How a nanobody sits on MreC: a case study in residue changes

The target is a rod shape-determining protein, MreC, from Streptococcus, shown here as what may be a single domain. MreC belongs to the machinery that helps bacteria control their cell shape. The binder is a nanobody of 114 residues. Both chains are numbered sequentially, not by an antibody scheme.

Target sequence: MSSGSNQALRENMLVTSGGFLVGRVSGVTRSSSHVDLLTCGKLFNLPIKVVDKKRSIYGNLKNFNTDSQLMIASEFNSSDPIEIGTKVYTSGLDGESVSGIVVGKVVTIKESPDKLKREIGIQLFADFSTIDYVDVLGEK

Starting binder: QVQLVETGGGLVQPGGSLRLSCTASGFTVIDYNMTWYRQAPGKQRELVAVIVRRSGPPNYTDSVRGRFTISRDNTKNMVYLQMNSLKPEDTAVYYCNVLSSDSWGQGTQVTVSS

Computed backbone of the complex, before any changes:
């Protein structure tokens, strides 16, 4: 990304490719901007939701695990069941990030016996090996 | 060239067992998150089981947990699905895949019927 603040870019705007979340703007100068990709290893703390037909379970996107090649999310607000294969979206609960951007699907679930501590592994839908075009999305 | 070939399907009575096999070529199964999906007539393909790359643990949908076991044999470059206590609702075409792939083989038909 080499477009700076002259295009109304701001830190924490979400970045997508092919309609899938790939990262977030992490720095803006007068002549450039920097994007942290989901796979970079940094902590994102981005609010997300796991959406099953009639319910949403809210949590936070944390960081990419290079050993499993999965994006890790935790801090869920509910003990409601989560199934593998369920889609994950941005939730917008921080009042800053755009809601409804597709992140990926749930493929692993680690839970304590009382289901109060839950961590999921997400297969990201974006293809990070061949990013051709990106969209930068801010709040409306 | 990446190829995945599913075998081991068949007709079985309720309560029976089957072992599905997935032979991989063109890549090494231990380096990928490997999956089994299934598709029943008129339904969308659904994720059934995942085995996380390298030494990662298996994960299952609730409908098969405790009855199905995903495993791999890295020496033979194969992935398996052991299916026990089969029910009529398990009737489907079963597909093996790399978790991130949209390319599908022919699958293997499992039919659970009396």

All structures and all effects on binding described here were computed by a structure prediction model; none was measured in a laboratory.

In the starting model, the nanobody lay across a patch of target strands and loops. From CDR1, the binder's N33 hydrogen-bonded to the backbone of the target's S68. In CDR2, the binder's R53 did the same with the backbone of T66 and D67 and lay against S68 and Q69, V52 rested on S68, and N59 touched T108 and hydrogen-bonded to the backbone of I109. In CDR3, the binder's L99 covered the target's V107 and Q123. The framework took part too: the binder's Y37 hydrogen-bonded to K105, L47 and T61 sat against I84, and the backbone of D62 hydrogen-bonded to E83, although these two acids placed like charges close together.

In each round, changes were made to the best design so far, called the parent. A changed design became the new parent only if it ranked better.

1. Round 1 was a quick pass on D102N, which was predicted to be roughly neutral for binding, so the parent stayed as it was. D102, in the binder's CDR3, had no steady contact with the target, and neither did N102. The change removed a negative charge, but probably too far from the target to matter.

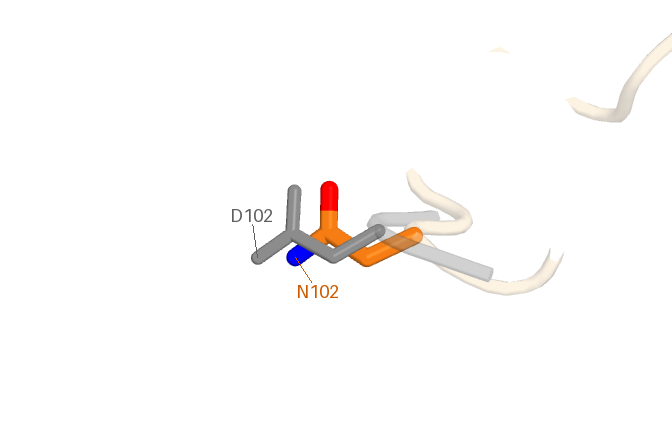
The D102N change, with the old side chain in gray and the new one in orange; target residues are blue in these close-ups, but none lies near enough here to be drawn. In every panel, a dashed line is a polar contact in that particular model; a bond that most other predictions lack is treated as absent in the text.

2. Round 2 combined P57E, N59S and S100N. This form of the binder was predicted to grip the target more tightly, and all three changes passed into the new parent. In CDR2, P57 had touched nothing, whereas E57 lay against the target's K110 and formed a salt bridge with it. S59 kept N59's contacts with T108 and the backbone of I109. In CDR3, N100 rested on the target's Q123, which S100 had only grazed. The pairing of opposite charges at K110 is a likely contributor, but the three effects were not separated.

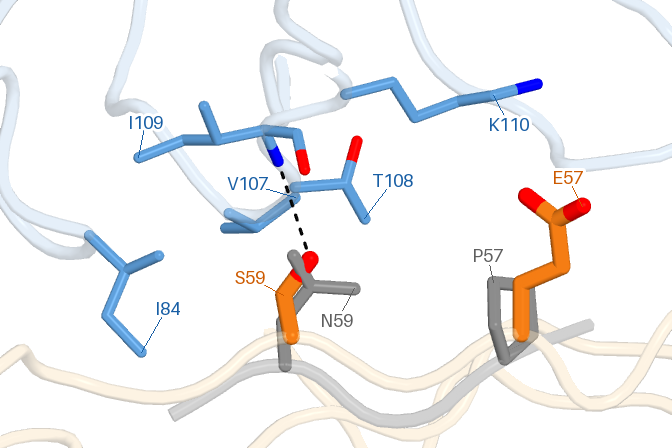
The N59S and P57E changes beside the target's I84, V107, T108, I109 and K110.

3. Round 3 paired N33L with R53L. When they were modeled, the complex was predicted to be strongly destabilized, and the parent was kept. The parent's N33 and R53 both hydrogen-bonded to the target's backbone, N33 at S68 and R53 at T66 and D67. With leucine at both positions, the model gave no reliable placement of the binder. Leucine's side chain cannot hydrogen-bond, which probably explains part of the loss, though the two changes cannot be told apart.

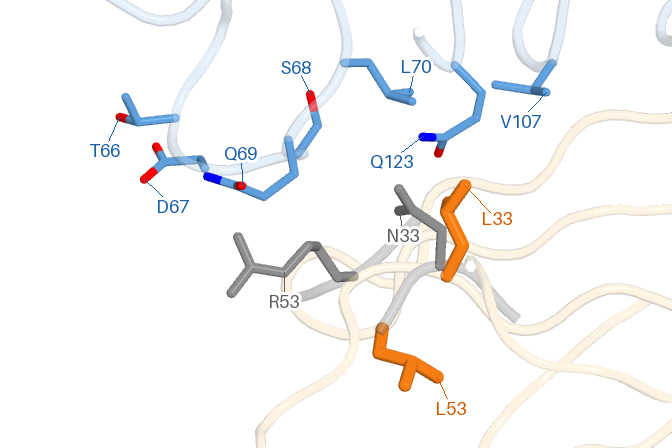
The R53L and N33L changes laid onto the parent's pose, near the target's T66, D67, S68, Q69, L70, V107 and Q123.

4. Round 4 changed S55D alone. Following it, the binder was predicted to bind the target more weakly, and the parent was kept. Neither S55 nor D55, both in CDR2, had a steady contact with the target, and the binder's L47 even gained one with V107. The contacts do not explain the result.

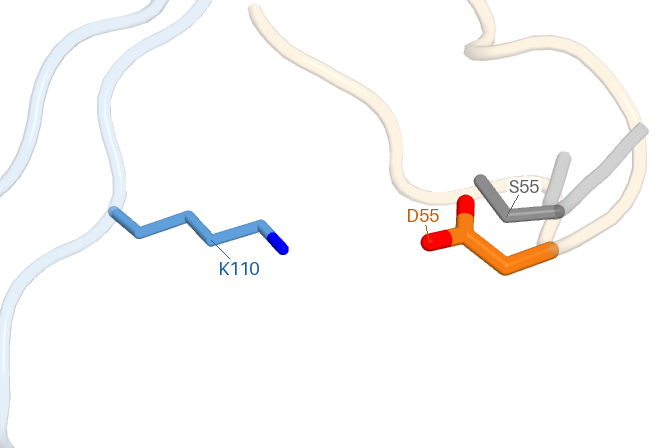
The S55D change, with the target's K110 nearby.

5. Round 5 was a quick pass on R53V, which by prediction seemed to hurt binding badly; the parent was kept. R53 had hydrogen-bonded to the backbone of the target's T66 and D67 and covered D67, S68 and Q69. With V53 the predicted pose was no longer dependable. Valine is shorter and cannot hydrogen-bond through its side chain, a probable reason for the loss. Here the change stood alone, so the effect belongs to position 53.

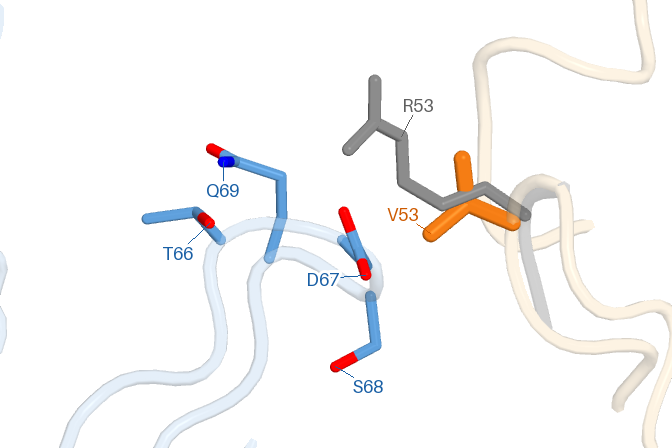
The R53V change laid onto the parent's pose, near the target's T66, D67, S68 and Q69.

6. Round 6 brought together R53H, S59D and L99V. This form was predicted to grip the target far less tightly, and the parent was kept. The changes replaced R53 at the target's T66 to Q69 stretch, S59 at T108 and I109, and L99 at V107 and Q123. No trustworthy pose emerged for the variant. Histidine is smaller than arginine and may not replace its contacts, but the shares of the three changes are unknown.

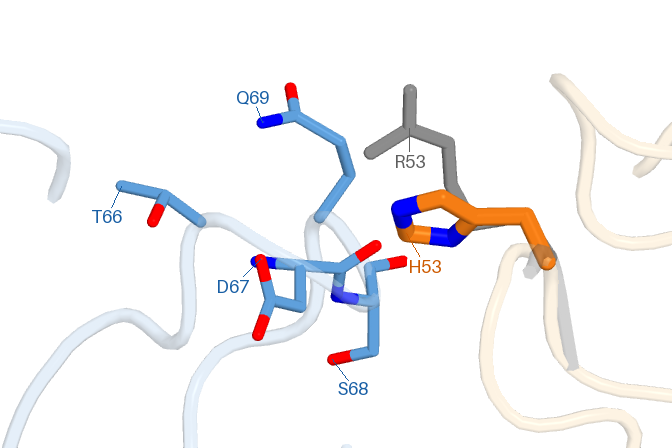
The R53H change laid onto the parent's pose, near the target's T66, D67, S68 and Q69.

7. Round 7 changed P58I alone. When it was modeled, the complex was predicted to be stabilized, and I58 was carried forward in a new parent. Neither P58 nor I58, in CDR2, steadily touched the target. The neighboring S59 lost its contact with the target's T108 while keeping its hydrogen bond to the backbone of I109. The listed contacts therefore leave the gain unexplained.

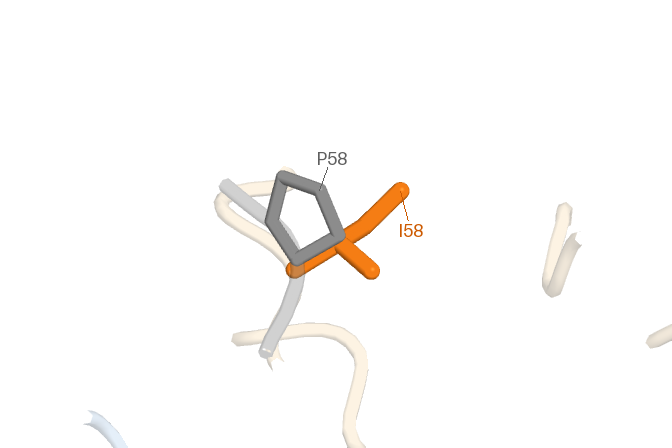
The P58I change, with no target residue near enough to be drawn.

8. Round 8 joined R53K to R54G. Following these changes, the binder was predicted to bind the target far more weakly, and the parent was kept. K53 still lay against the target's S68 and Q69, but R53's hydrogen bonds to the backbone of T66 and D67 were gone. Position 54 had no steady contact before or after. Lysine keeps the positive charge, so charge alone was probably not enough at position 53, although a part for R54G cannot be excluded.

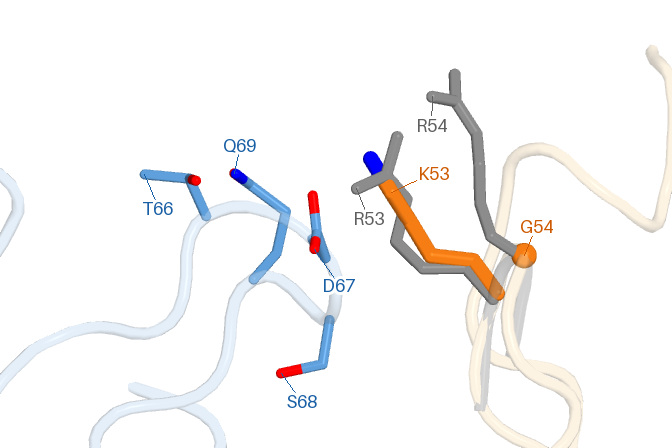
The R53K and R54G changes near the target's T66, D67, S68 and Q69.

9. Round 9 was a quick pass on D31N, which seemed about neutral for binding in the prediction, so the parent stayed. Neither D31 nor N31, in CDR1, steadily touched the target. Elsewhere, the binder's L47 gained a contact with V107 and S59 regained one with T108, yet the ranking hardly moved.

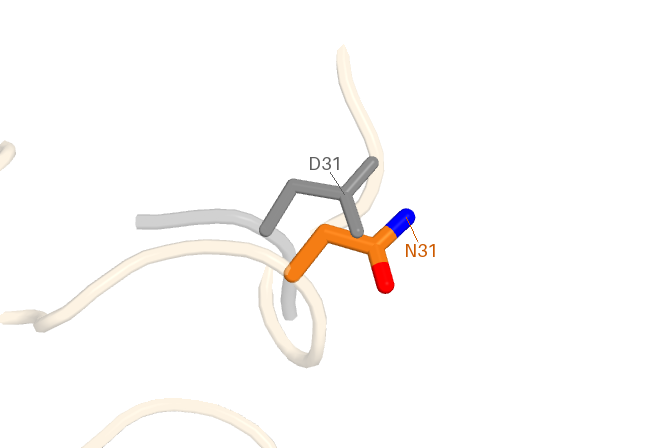
The D31N change, with no target residue near enough to be drawn.

10. Round 10 combined T28S, I30Y and S55D. This form was predicted to grip the target less tightly, and the parent was kept. None of the three positions had a steady target contact before or after, even with a larger aromatic ring at 30. D55 had also accompanied a predicted loss on its own in round 4, so it may have contributed here, but the contacts do not show how.

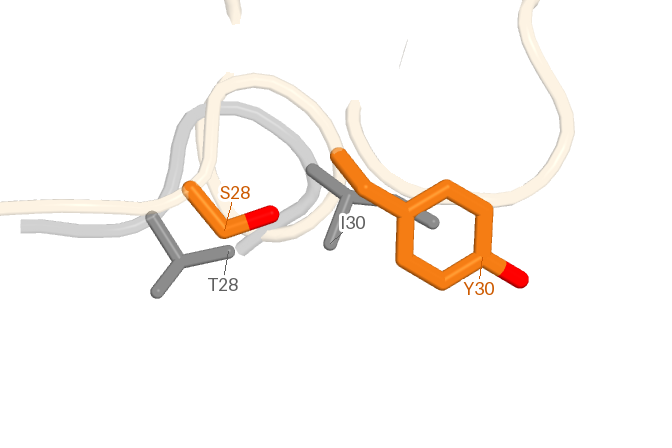
The T28S and I30Y changes, with no target residue near enough to be drawn.

11. Round 11 changed V52T alone. When it was modeled, the complex was predicted to be destabilized, and the parent was kept. The CDR2 residue V52 had rested on the target's S68; T52 lost that contact and only grazed T108. The two side chains are similar in size, so threonine's greater polarity is the likelier cause.

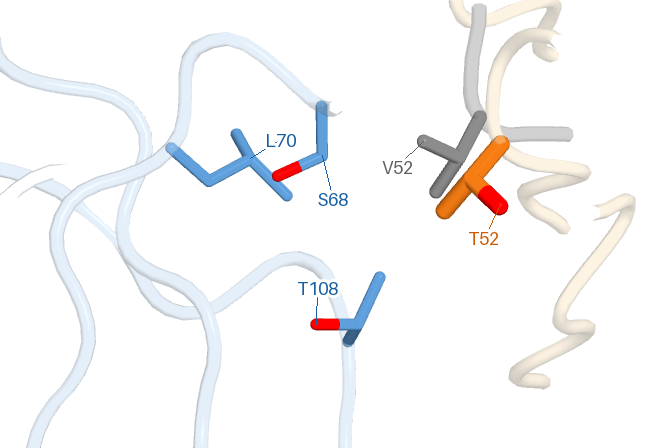
The V52T change near the target's S68, L70 and T108.

12. Round 12 combined N33D, V50A and S59K. Following these changes, the binder was predicted to bind the target far more weakly, and the parent was kept. N33 and S59 had hydrogen-bonded to the backbone of the target's S68 and I109, and V50 had covered V107. The variant gave no pose worth reading for contacts. Two changes put charges where neutral side chains had met the target, which may have contributed, but the effects cannot be divided.

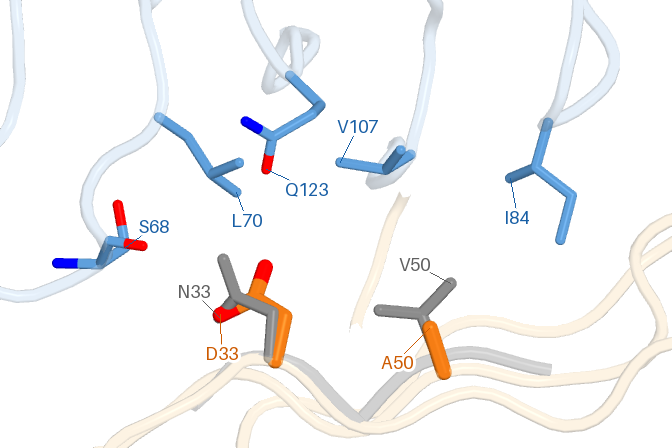
The N33D and V50A changes laid onto the parent's pose, near the target's S68, L70, I84, V107 and Q123.

13. Round 13 was a quick pass on Y32N with N100S, which together seemed to help binding in the prediction; both were carried into a new parent. Position 32, in CDR1, had no steady target contact with either residue. Position 100 returned to its starting serine, and its firm contact with the target's Q123 shrank to a slight one. Meanwhile the binder's L47 gained a contact with G85. The gain at G85 may have helped, but which change mattered is unresolved.

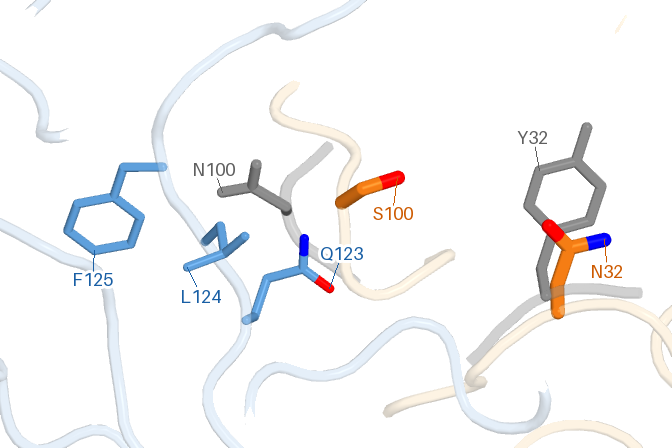
The N100S and Y32N changes, with the target's Q123, L124 and F125.

14. Round 14 paired S59I with L99F. This form was predicted to grip the target far less tightly, and the parent was kept. S59 had hydrogen-bonded to the backbone of the target's I109, and L99 had covered V107 and Q123. No secure pose was predicted for the variant. Isoleucine's side chain cannot make S59's hydrogen bond, a plausible part of the loss, but the bulkier F99 changed at the same time.

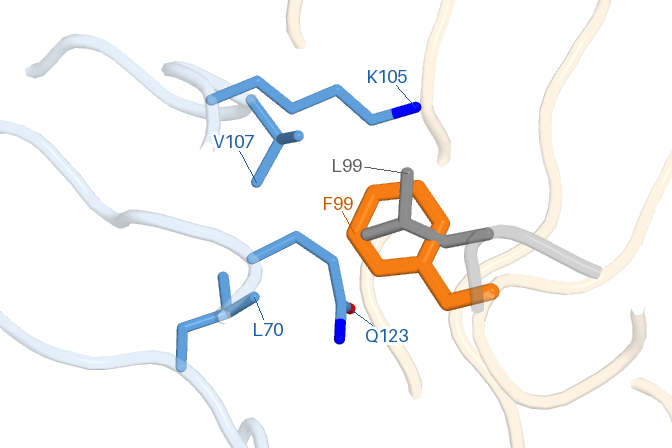
The L99F change laid onto the parent's pose, near the target's L70, K105, V107 and Q123.

15. Round 15 combined V52I, R53V and S59G. When they were modeled, the complex was predicted to be strongly destabilized, and the parent was kept. I52 held the contact with the target's S68 and added T108, and the binder's E57 also reached T108. Against that, V53 kept only S68, G59 merely grazed I84 and V107, and L47 lost G85. The hydrogen bonds from R53 and S59 to the target's backbone disappeared, since neither valine nor glycine has a side chain able to make them. That loss probably outweighed the added packing.

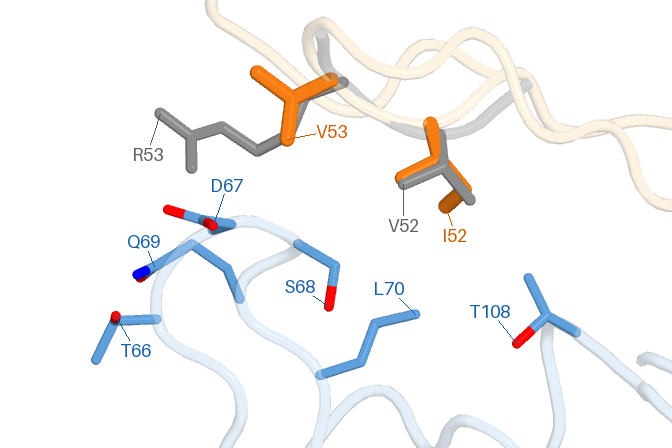
The R53V and V52I changes near the target's T66, D67, S68, Q69, L70 and T108.

16. Round 16 combined N33T, V50T and V52Q. Following these changes, the binder was predicted to bind the target far more weakly, and the parent was kept. N33 had hydrogen-bonded to the backbone of the target's S68, V52 had rested on S68, and V50 had covered V107. The model could not place the variant with any assurance. Two nonpolar contact residues had become polar, which probably hurt, but N33T may have shared in the loss.

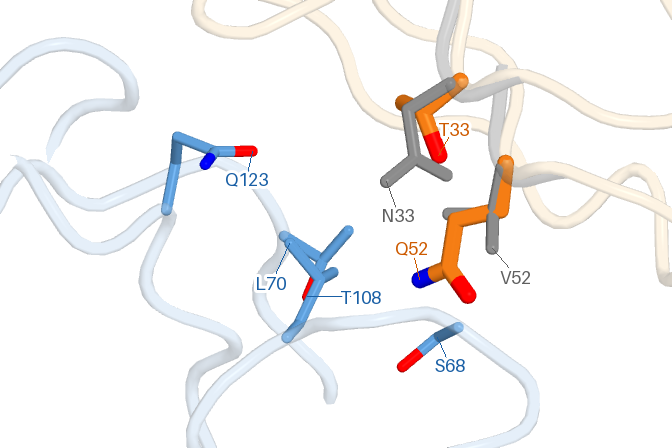
The V52Q and N33T changes laid onto the parent's pose, near the target's S68, L70, T108 and Q123.

The best design overall was the parent set in round 13. It differs from the start by Y32N, P57E, P58I and N59S, and it was predicted to bind far better than the starting design, with a confident interface.

Final binder: QVQLVETGGGLVQPGGSLRLSCTASGFTVIDNNMTWYRQAPGKQRELVAVIVRRSGEISYTDSVRGRFTISRDNTKNMVYLQMNSLKPEDTAVYYCNVLSSDSWGQGTQVTVSS

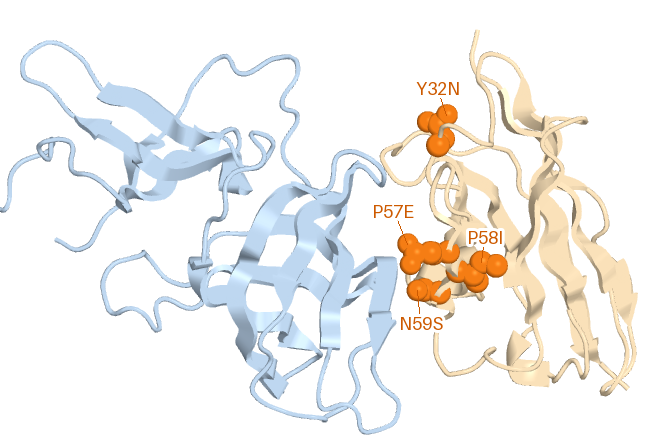
The whole final complex, with the target in pale blue, the binder in pale orange, and the side chains that differ from the start as orange spheres.

What this target wants from a binder, as far as the predictions show, is a set of side chains that hydrogen-bond to its exposed backbone, backed by modest nonpolar packing. The clearest case is position 53. The predictions favor arginine, which reaches the backbone of the target's T66 and D67; valine alone brought a large predicted loss, and leucine, histidine and lysine did no better in combinations. At position 33, they favor asparagine facing the backbone of S68, though leucine, aspartate and threonine were tried only alongside other changes.

At position 59, a small polar side chain suits the backbone of I109. Asparagine and serine both made that bond, while aspartate, lysine, isoleucine and glycine all appeared in losing combinations. Position 52 favors a nonpolar side chain against S68: threonine alone was predicted to be worse, and glutamine fared badly in company. Valine at 50 and leucine at 99 suit V107, with the same caution, since their replacements were never tested alone. An acid at 57 is a reasonable match for K110, although it arrived with two other changes.

Away from the contacts, aspartate at 55 is best avoided, and isoleucine at 58 is favored, for reasons the contacts do not reveal. Binder residues Y37, L47, T61 and D62 also belong to the modeled interface but were never varied, so the like charges of D62 and the target's E83 remain an open question.